# Design review of a minibinder for adenosylcobinamide kinase

The target was adenosylcobinamide kinase from Eubacteriales, an enzyme of vitamin B12 biosynthesis. The site combined a polar pocket, a hydrophobic patch on neighbouring helices, and flanking loops bearing aromatic and acidic residues.

Target sequence, possibly one domain of the protein: MLILVTGGSASGKSEYAEQCITMLHKGKNTLLYLATMQPYGEEGAARVEKHRKQRAQRHFDTLEWYQNLQEAPVPEHSDILLECMSNLAANEMFREEISPERIPVHIAECETRILDGVAHLLNACDNLVIVTNEVFSDTLSYDEFTLAYIQLLGHINAALAQMADEVVEVVYGIPVIHKQKAEIGEIKHETD

Starting binder, 63 residues: GPPETFAEFLEEYKALAERFPEEAERLRALFGFDEDDPDEVPDEFSALRLVFHAKAKRLEANQ

Here is the predicted structure of the unmutated complex.
Amino acid sequence: MLILVTGGSASGKSEYAEQCITMLHKGKNTLLYLATMQPYGEEGAARVEKHRKQRAQRHFDTLEWYQNLQEAPVPEHSDILLECMSNLAANEMFREEISPERIPVHIAECETRILDGVAHLLNACDNLVIVTNEVFSDTLSYDEFTLAYIQLLGHINAALAQMADEVVEVVYGIPVIHKQKAEIGEIKHETD
Amino acid sequence: GPPETFAEFLEEYKALAERFPEEAERLRALFGFDEDDPDEVPDEFSALRLVFHAKAKRLEANQ
């Protein structure tokens, strides 16, 4: 089962996503936290260790994997919480210098690599919960690299929403369901 | 290179905000971080630091 959980920073999306994968989790499977936030310096290492300890208390194994998701060494029969797509997209997009003229080709290549990586996870796992962020551009006032990142993440989120069995947006800790499995007998005619 | 810690990011962000206040506010609004709390590292910090670095380089090149 694939659940896409979205929301702004500090929305409660991480807590909700953890509840989702825990509810789907079968005791036989590996409960895996896939961390995409790349650590930097001494502070980054301390943050990684603190999160590992907190997740171990909740029975998660942790895999830190920051790009090339298709190569991630995920166990068979795992239930995966991927946190987060926002960091993965940035890690992929900015892994090398980008010339402005290459932006359209570059973000298309990043999108393909990331979605191929998600397909790899889906083939290896029983359940996948992906945490992402919604970024909106209601203006053209951003620089071209920021606009490219917004476009890349938007395209990925749209593709994931099409693939997902459920799509949930968390707003101030409140889950808003945008997509779920069809409920037989609850689908009503639009006209009487 | 890109700032390695959130505290380093905030120092560079504030310097950018003095020169380009509208661009800085757009970045803050996009990621939703607290510019006054260096201990509250946002979950999307990898994205924030990389987008900020690219933005800052672009703004400096346009000077």

Every structure and binding outcome here came from computation rather than experiment. Each mutant carried replacements in the binder and was compared with the parent, the best design up to that point.

## Helix 3

F45->H replaced a binder phenylalanine that lay against target M37. Upon this replacement, the complex was predicted to form less readily. No reliable bound arrangement emerged, but the smaller, more polar histidine was probably a weaker hydrophobic partner for methionine.

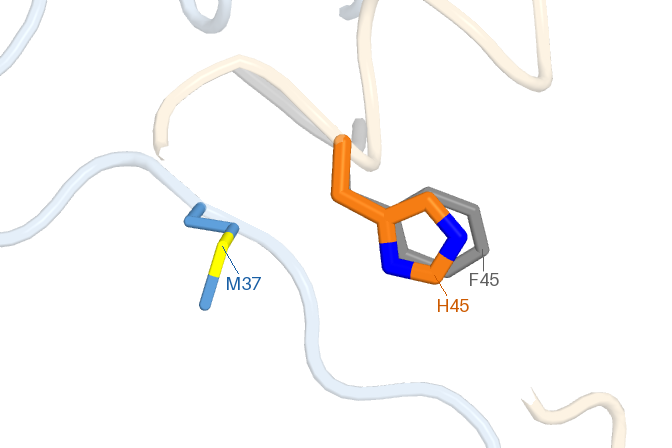
F45->H beside target M37, with the old side chain in gray, the new in orange and the target in blue. Each close-up shows one of several predicted models, with close polar atoms joined by dashes; a bond that most other predictions lack is treated as absent in the text.

L50->N put an amide in place of a leucine resting on target A90 and F94. Relative to the parent, the mutant was a poorer predicted binder. Its position on the target was uncertain, though burying a polar group against two nonpolar residues would plausibly be costly.

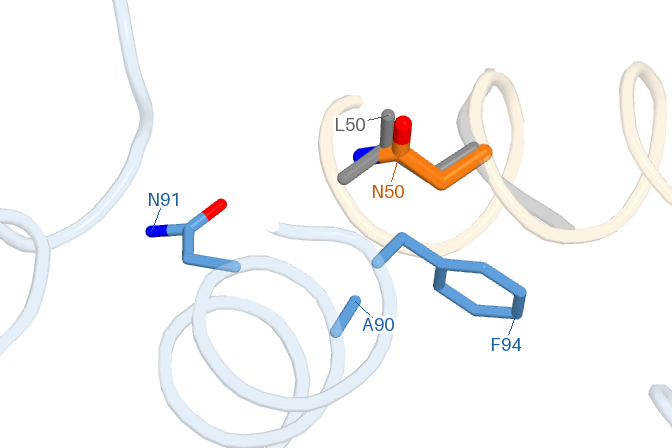
L50->N with target A90, N91 and F94.

K55->L removed a lysine that formed a salt bridge with target D143. With leucine engineered in, the target was expected to find the binder an essentially unchanged partner, and the parent stayed. Leucine still touched D143, suggesting that the salt bridge was dispensable.

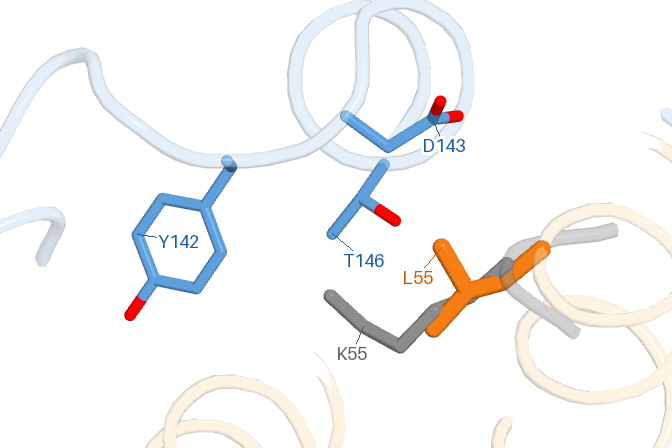
K55->L with target Y142, D143 and T146.

K55->M exchanged the same salt-bridging lysine for methionine. Upon this replacement, the modelled complex formed more readily, and the mutant became the parent. Methionine lay against target D143, binder S46 gained a hydrogen bond to target Y40, and binder E23 no longer sat near the like charge of D143. Leucine had also relieved that repulsion, so methionine's advantage may have come from the fit of its flexible, unbranched chain.

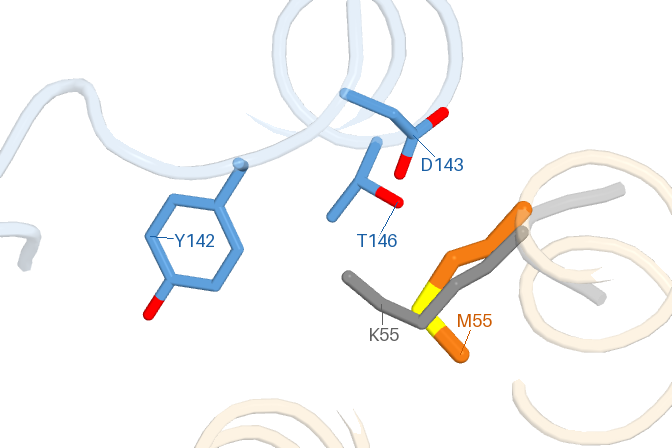
K55->M with target Y142, D143 and T146.

S46->D replaced a serine that touched target M37 and N87 and hydrogen-bonded to Y40. It made the design a better predicted binder than the parent and was carried forward. Aspartate gave up the Y40 bond but kept the packing, added contact with Q38 and bonded to its backbone, while its own backbone bonded to N87. A short hydrogen-bond acceptor appeared to suit this spot, and aspartate also tends to stabilize a helix's first turn.

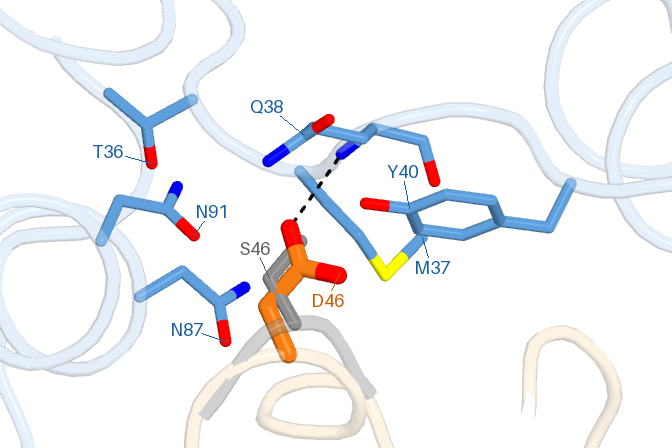
S46->D with target M37, Q38, Y40 and N87.

## Helices 2 and 3 at the hydrophobic patch

R26->A truncated a helix 2 arginine that lay along target S141 and Y142 and bonded to the S141 backbone. The target was predicted to find this mutant a looser partner. Alanine touched L140 and Y142 but made no hydrogen bond, a likely reason for the decline.

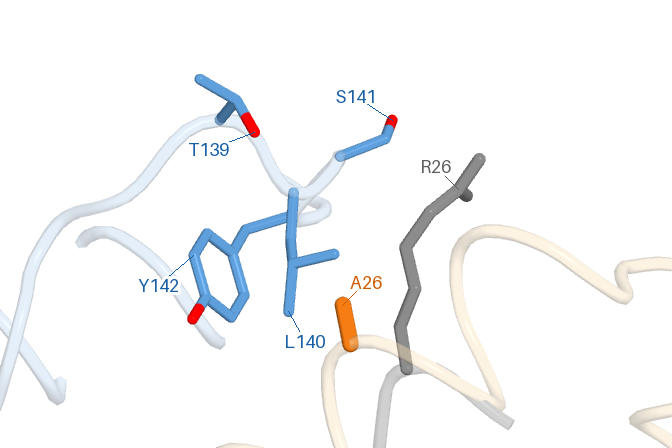
R26->A with target L140, S141 and Y142.

A54->I enlarged a helix 3 alanine nestled against target F94 and F145. With isoleucine, the complex was computed to form far less readily. Both rings remained in contact, but binder R58 lost its packing against target E144. The branched side chain may have been too bulky to let the helix seat closely.

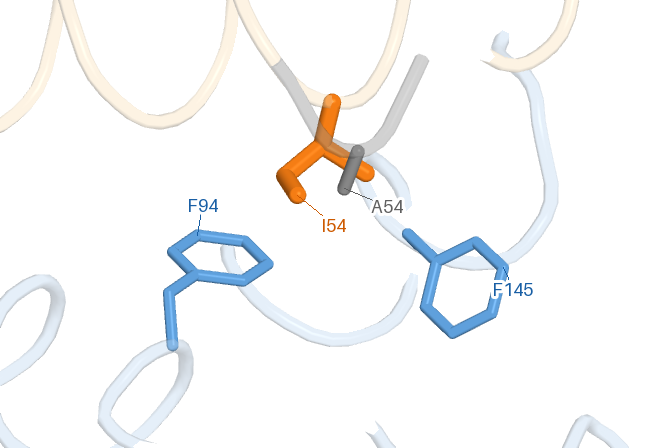
A54->I with target F94 and F145.

R26->Y and L50->V together altered the arginine at target S141 and Y142 and the leucine at target A90 and F94. Relative to the parent, the pair made a far poorer predicted binder. No dependable bound structure was obtained. A lost hydrogen bond and shorter hydrophobic reach were both plausible causes, but could not be separated.

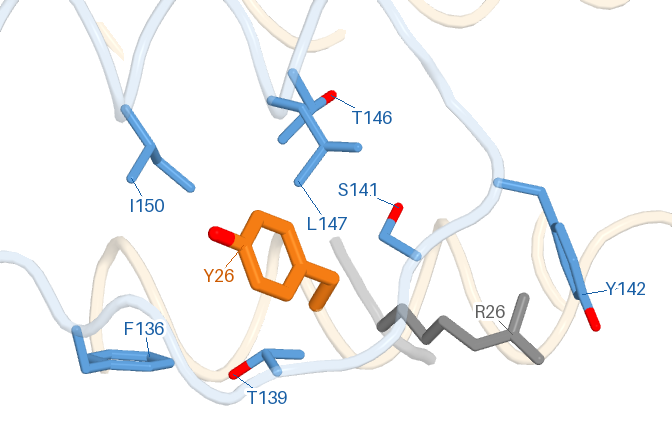
R26->Y with target residues including S141, Y142 and I150.

## The binder loop and its flanking helices

E40->D shortened a binder loop residue that had no persistent contact with the target. The target was expected to find the mutant much the same partner, and the parent was retained. Aspartate likewise stayed clear of the interface and preserved the charge, which probably explained the indifference.

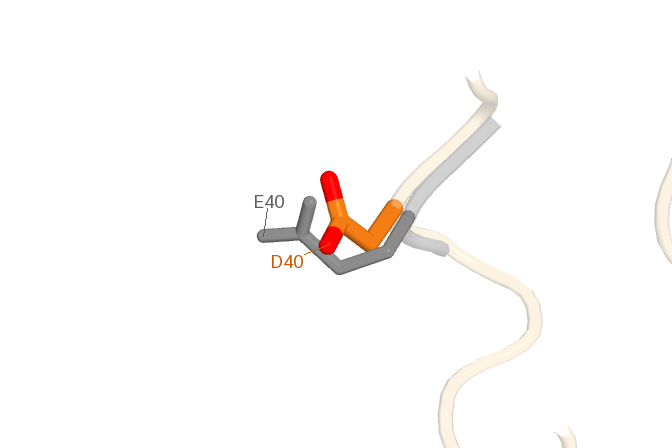
E40->D, with no target residue near enough to draw.

R26->Y was next paired with L30->I, changing both the arginine bonded to target S141 and a helix 2 leucine against target Y142 and I150. Upon these replacements, the predicted complex formed far less readily. Tyrosine touched L140, S141 and Y142 without the backbone hydrogen bond, while isoleucine kept leucine's neighbours. The missing bond echoed the alanine mutant, but isoleucine's branching near the backbone could also have contributed.

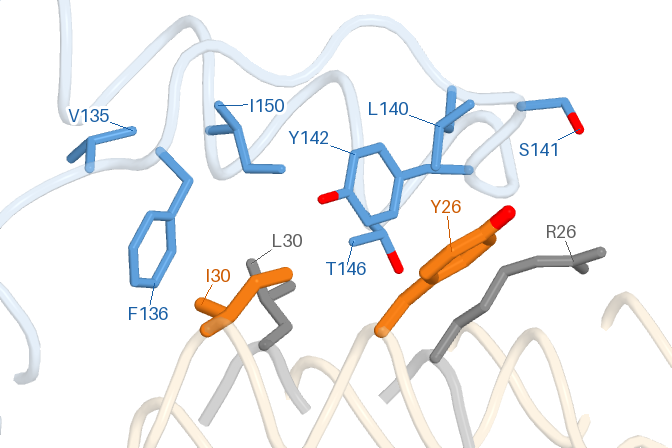
R26->Y and L30->I with target L140, S141, Y142 and I150.

R49->K replaced a helix 3 arginine that both leaned on target Y40 and hydrogen-bonded to it. The mutant was modelled as a poorer binder than the parent. Lysine kept the contact but lost the bond, suggesting that arginine's reach and geometry mattered beyond its positive charge.

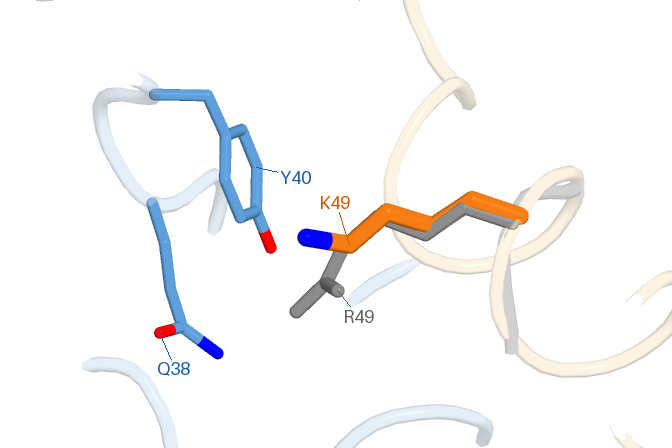
R49->K with target Q38 and Y40.

P38->E changed a loop proline that made no lasting target contact. With glutamate built in, the binder was predicted to be an effectively unchanged partner, and the replacement was not kept. Glutamate found no steady contact either, consistent with a tolerant position outside the interface.

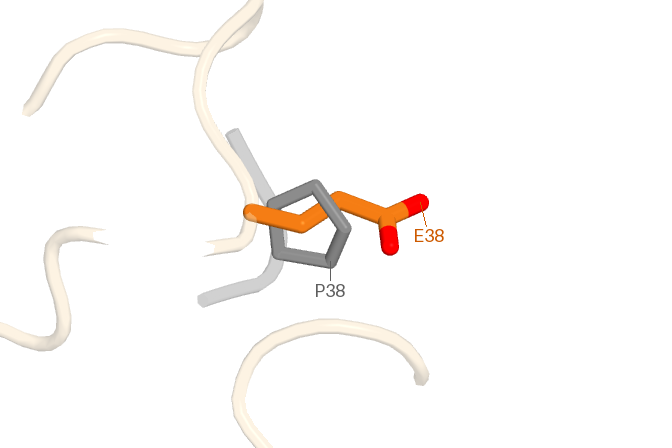
P38->E, with no target residue close enough to show.

P42->L and L50->I altered a loop proline that grazed target S9 and M37, along with the leucine on target A90 and F94. With both in place, the complex was computed to form far less readily. Each new residue kept the same neighbours, but binder V41 lost contact with target R47, and binder V51 with target F94. A loosened loop or a poorly fitting isoleucine might have shifted helix 3; neither replacement was tried alone.

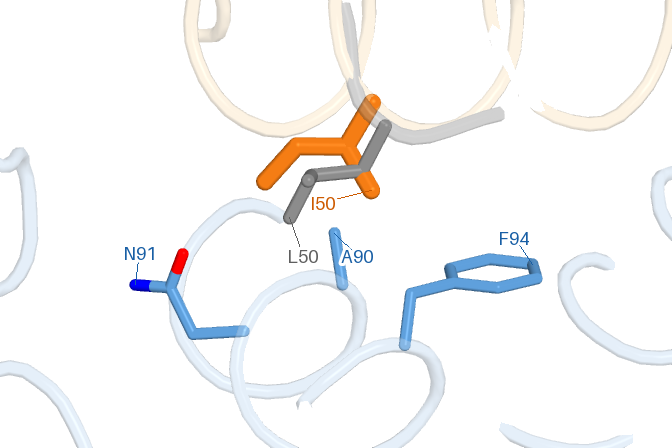
L50->I with target A90, N91 and F94.

## The polar pocket around target N87

A47->L enlarged a helix 3 alanine that touched target Y149 and bonded through its backbone to target N87. Relative to the parent, this made a far poorer predicted binder. The mutant could not be placed reliably on the target, perhaps because such a close backbone approach left no room for leucine.

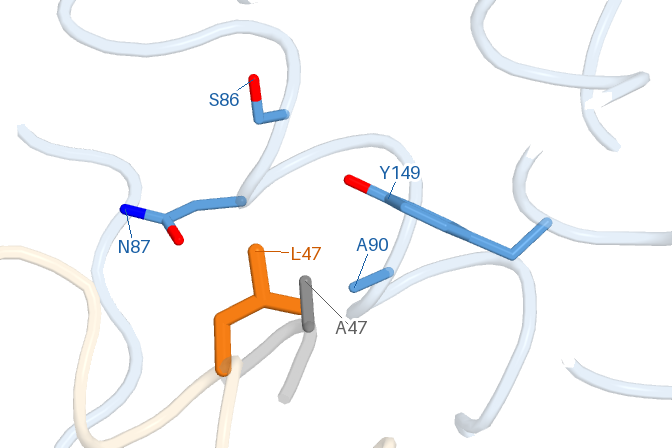
A47->L with target S86, N87, A90 and Y149.

D43->H replaced a loop aspartate that sat near the like charge of target E83 and made a backbone hydrogen bond to N87. The target was expected to find this mutant an equivalent partner, so the parent stood. Histidine kept the backbone bond, touched E83 and C84, and hydrogen-bonded to E83. These apparently favorable contacts did not explain the lack of improvement.

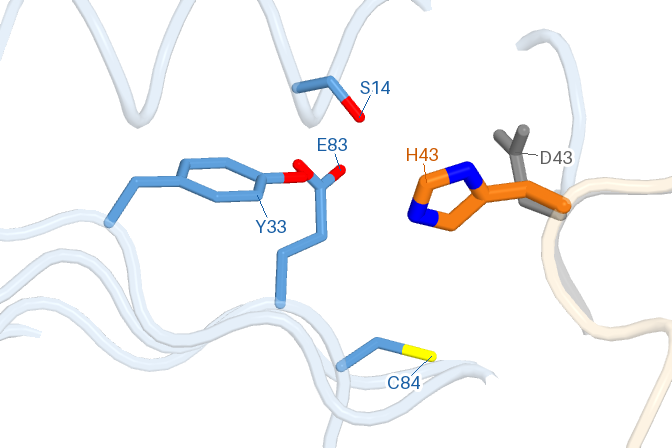
D43->H with target S14, Y33, E83 and C84.

D46->H replaced the aspartate that touched target M37, Q38 and N87 and bonded to the Q38 backbone. Upon this replacement, the modelled complex formed far less readily. Histidine reached Y40 and bonded to N91, but the Q38 bond disappeared, as did the backbone bonds from binder positions 43 and 46 to N87. The larger ring probably displaced this hydrogen-bond network.

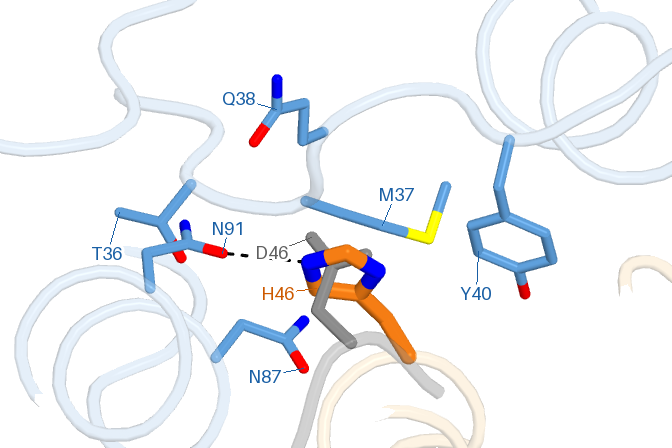
D46->H with target Q38, Y40, N87 and N91.

E44->Q and R49->K changed a loop glutamate, which formed a salt bridge with target K13, bonded to N133 and touched S86, together with the arginine bonded to target Y40. The pair made a poorer predicted binder than the parent. Glutamine only brushed the pocket, and lysine again lacked the Y40 bond. Because R49->K alone had also fared worse, the cost of losing the salt bridge remained unclear.

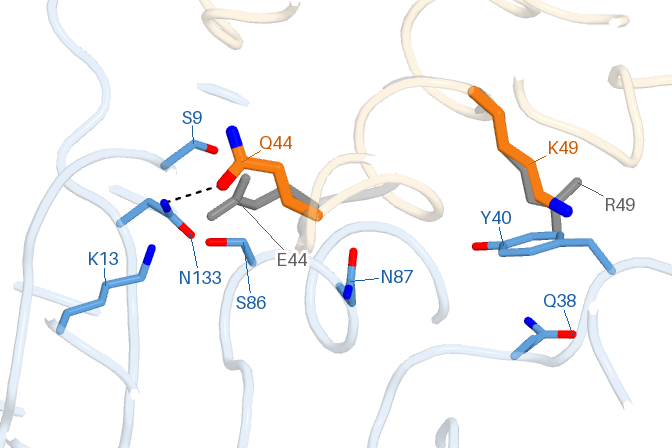
E44->Q and R49->K with target K13, Y40, S86 and N133.

L27->F and D43->E changed a helix 2 leucine without stable target contacts and the loop aspartate near target E83 and N87. With both engineered in, the target was predicted to find the binder a tighter partner, and both were kept. Glutamate reached target S14 with a hydrogen bond and retained the N87 backbone bond, though it remained near E83. Binder D46 gained a bond to target N91, while F27 still made no steady target contact. The longer acid may have anchored the loop, or phenylalanine may have improved the binder's own packing; neither could be credited alone.

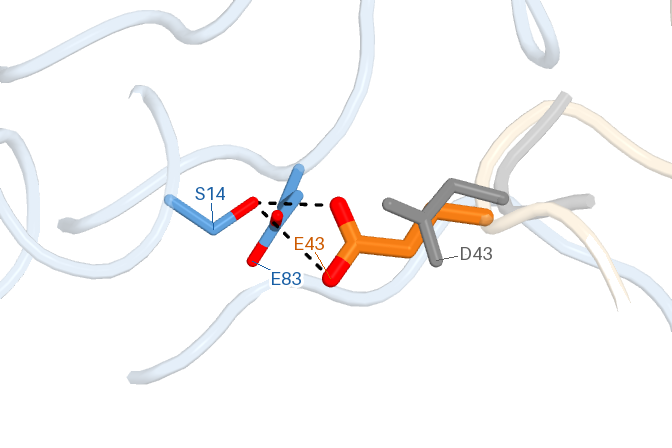
D43->E with target S14 and E83.

## The whole interface

The best design carried L27->F, D43->E, S46->D and K55->M. It was predicted to bind far better than the starting design, with a confidently modelled interface.

Final sequence: GPPETFAEFLEEYKALAERFPEEAERFRALFGFDEDDPDEVPEEFDALRLVFHAMAKRLEANQ

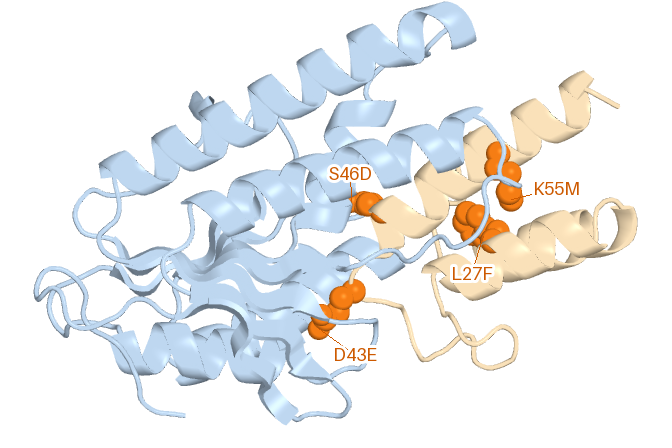
The final complex, with the target in pale blue, the binder in pale orange and side chains differing from the start as orange spheres.

The predictions favored a binder whose helix 3 sat close against the target, with leucine at position 50 on target A90 and F94, small side chains at 47 and 54, and phenylalanine over histidine at 45. At 55, methionine did better than lysine or leucine beside target D143. Binder V51 on the hydrophobic patch, and the salt bridges from binder K57 and R58 to target E97 and E144, were present but never varied.

For polar contacts, the predictions favored aspartate at binder position 46 facing the target Q38 backbone, and arginines at 26 and 49 to bond with target S141 and Y40. Glutamate at 43 was favored in company with phenylalanine at 27, and binder E44 retained its salt bridge to target K13. Loop positions 38 and 40 tolerated the acids tried, without gain. The replacements to avoid, on these predictions, were bulky ones at 46, 47 or 54, a polar one at 50, and those that removed either arginine's hydrogen bond at 26 or 49. Valine and isoleucine at 50 were also suspect, although both appeared only in double mutants.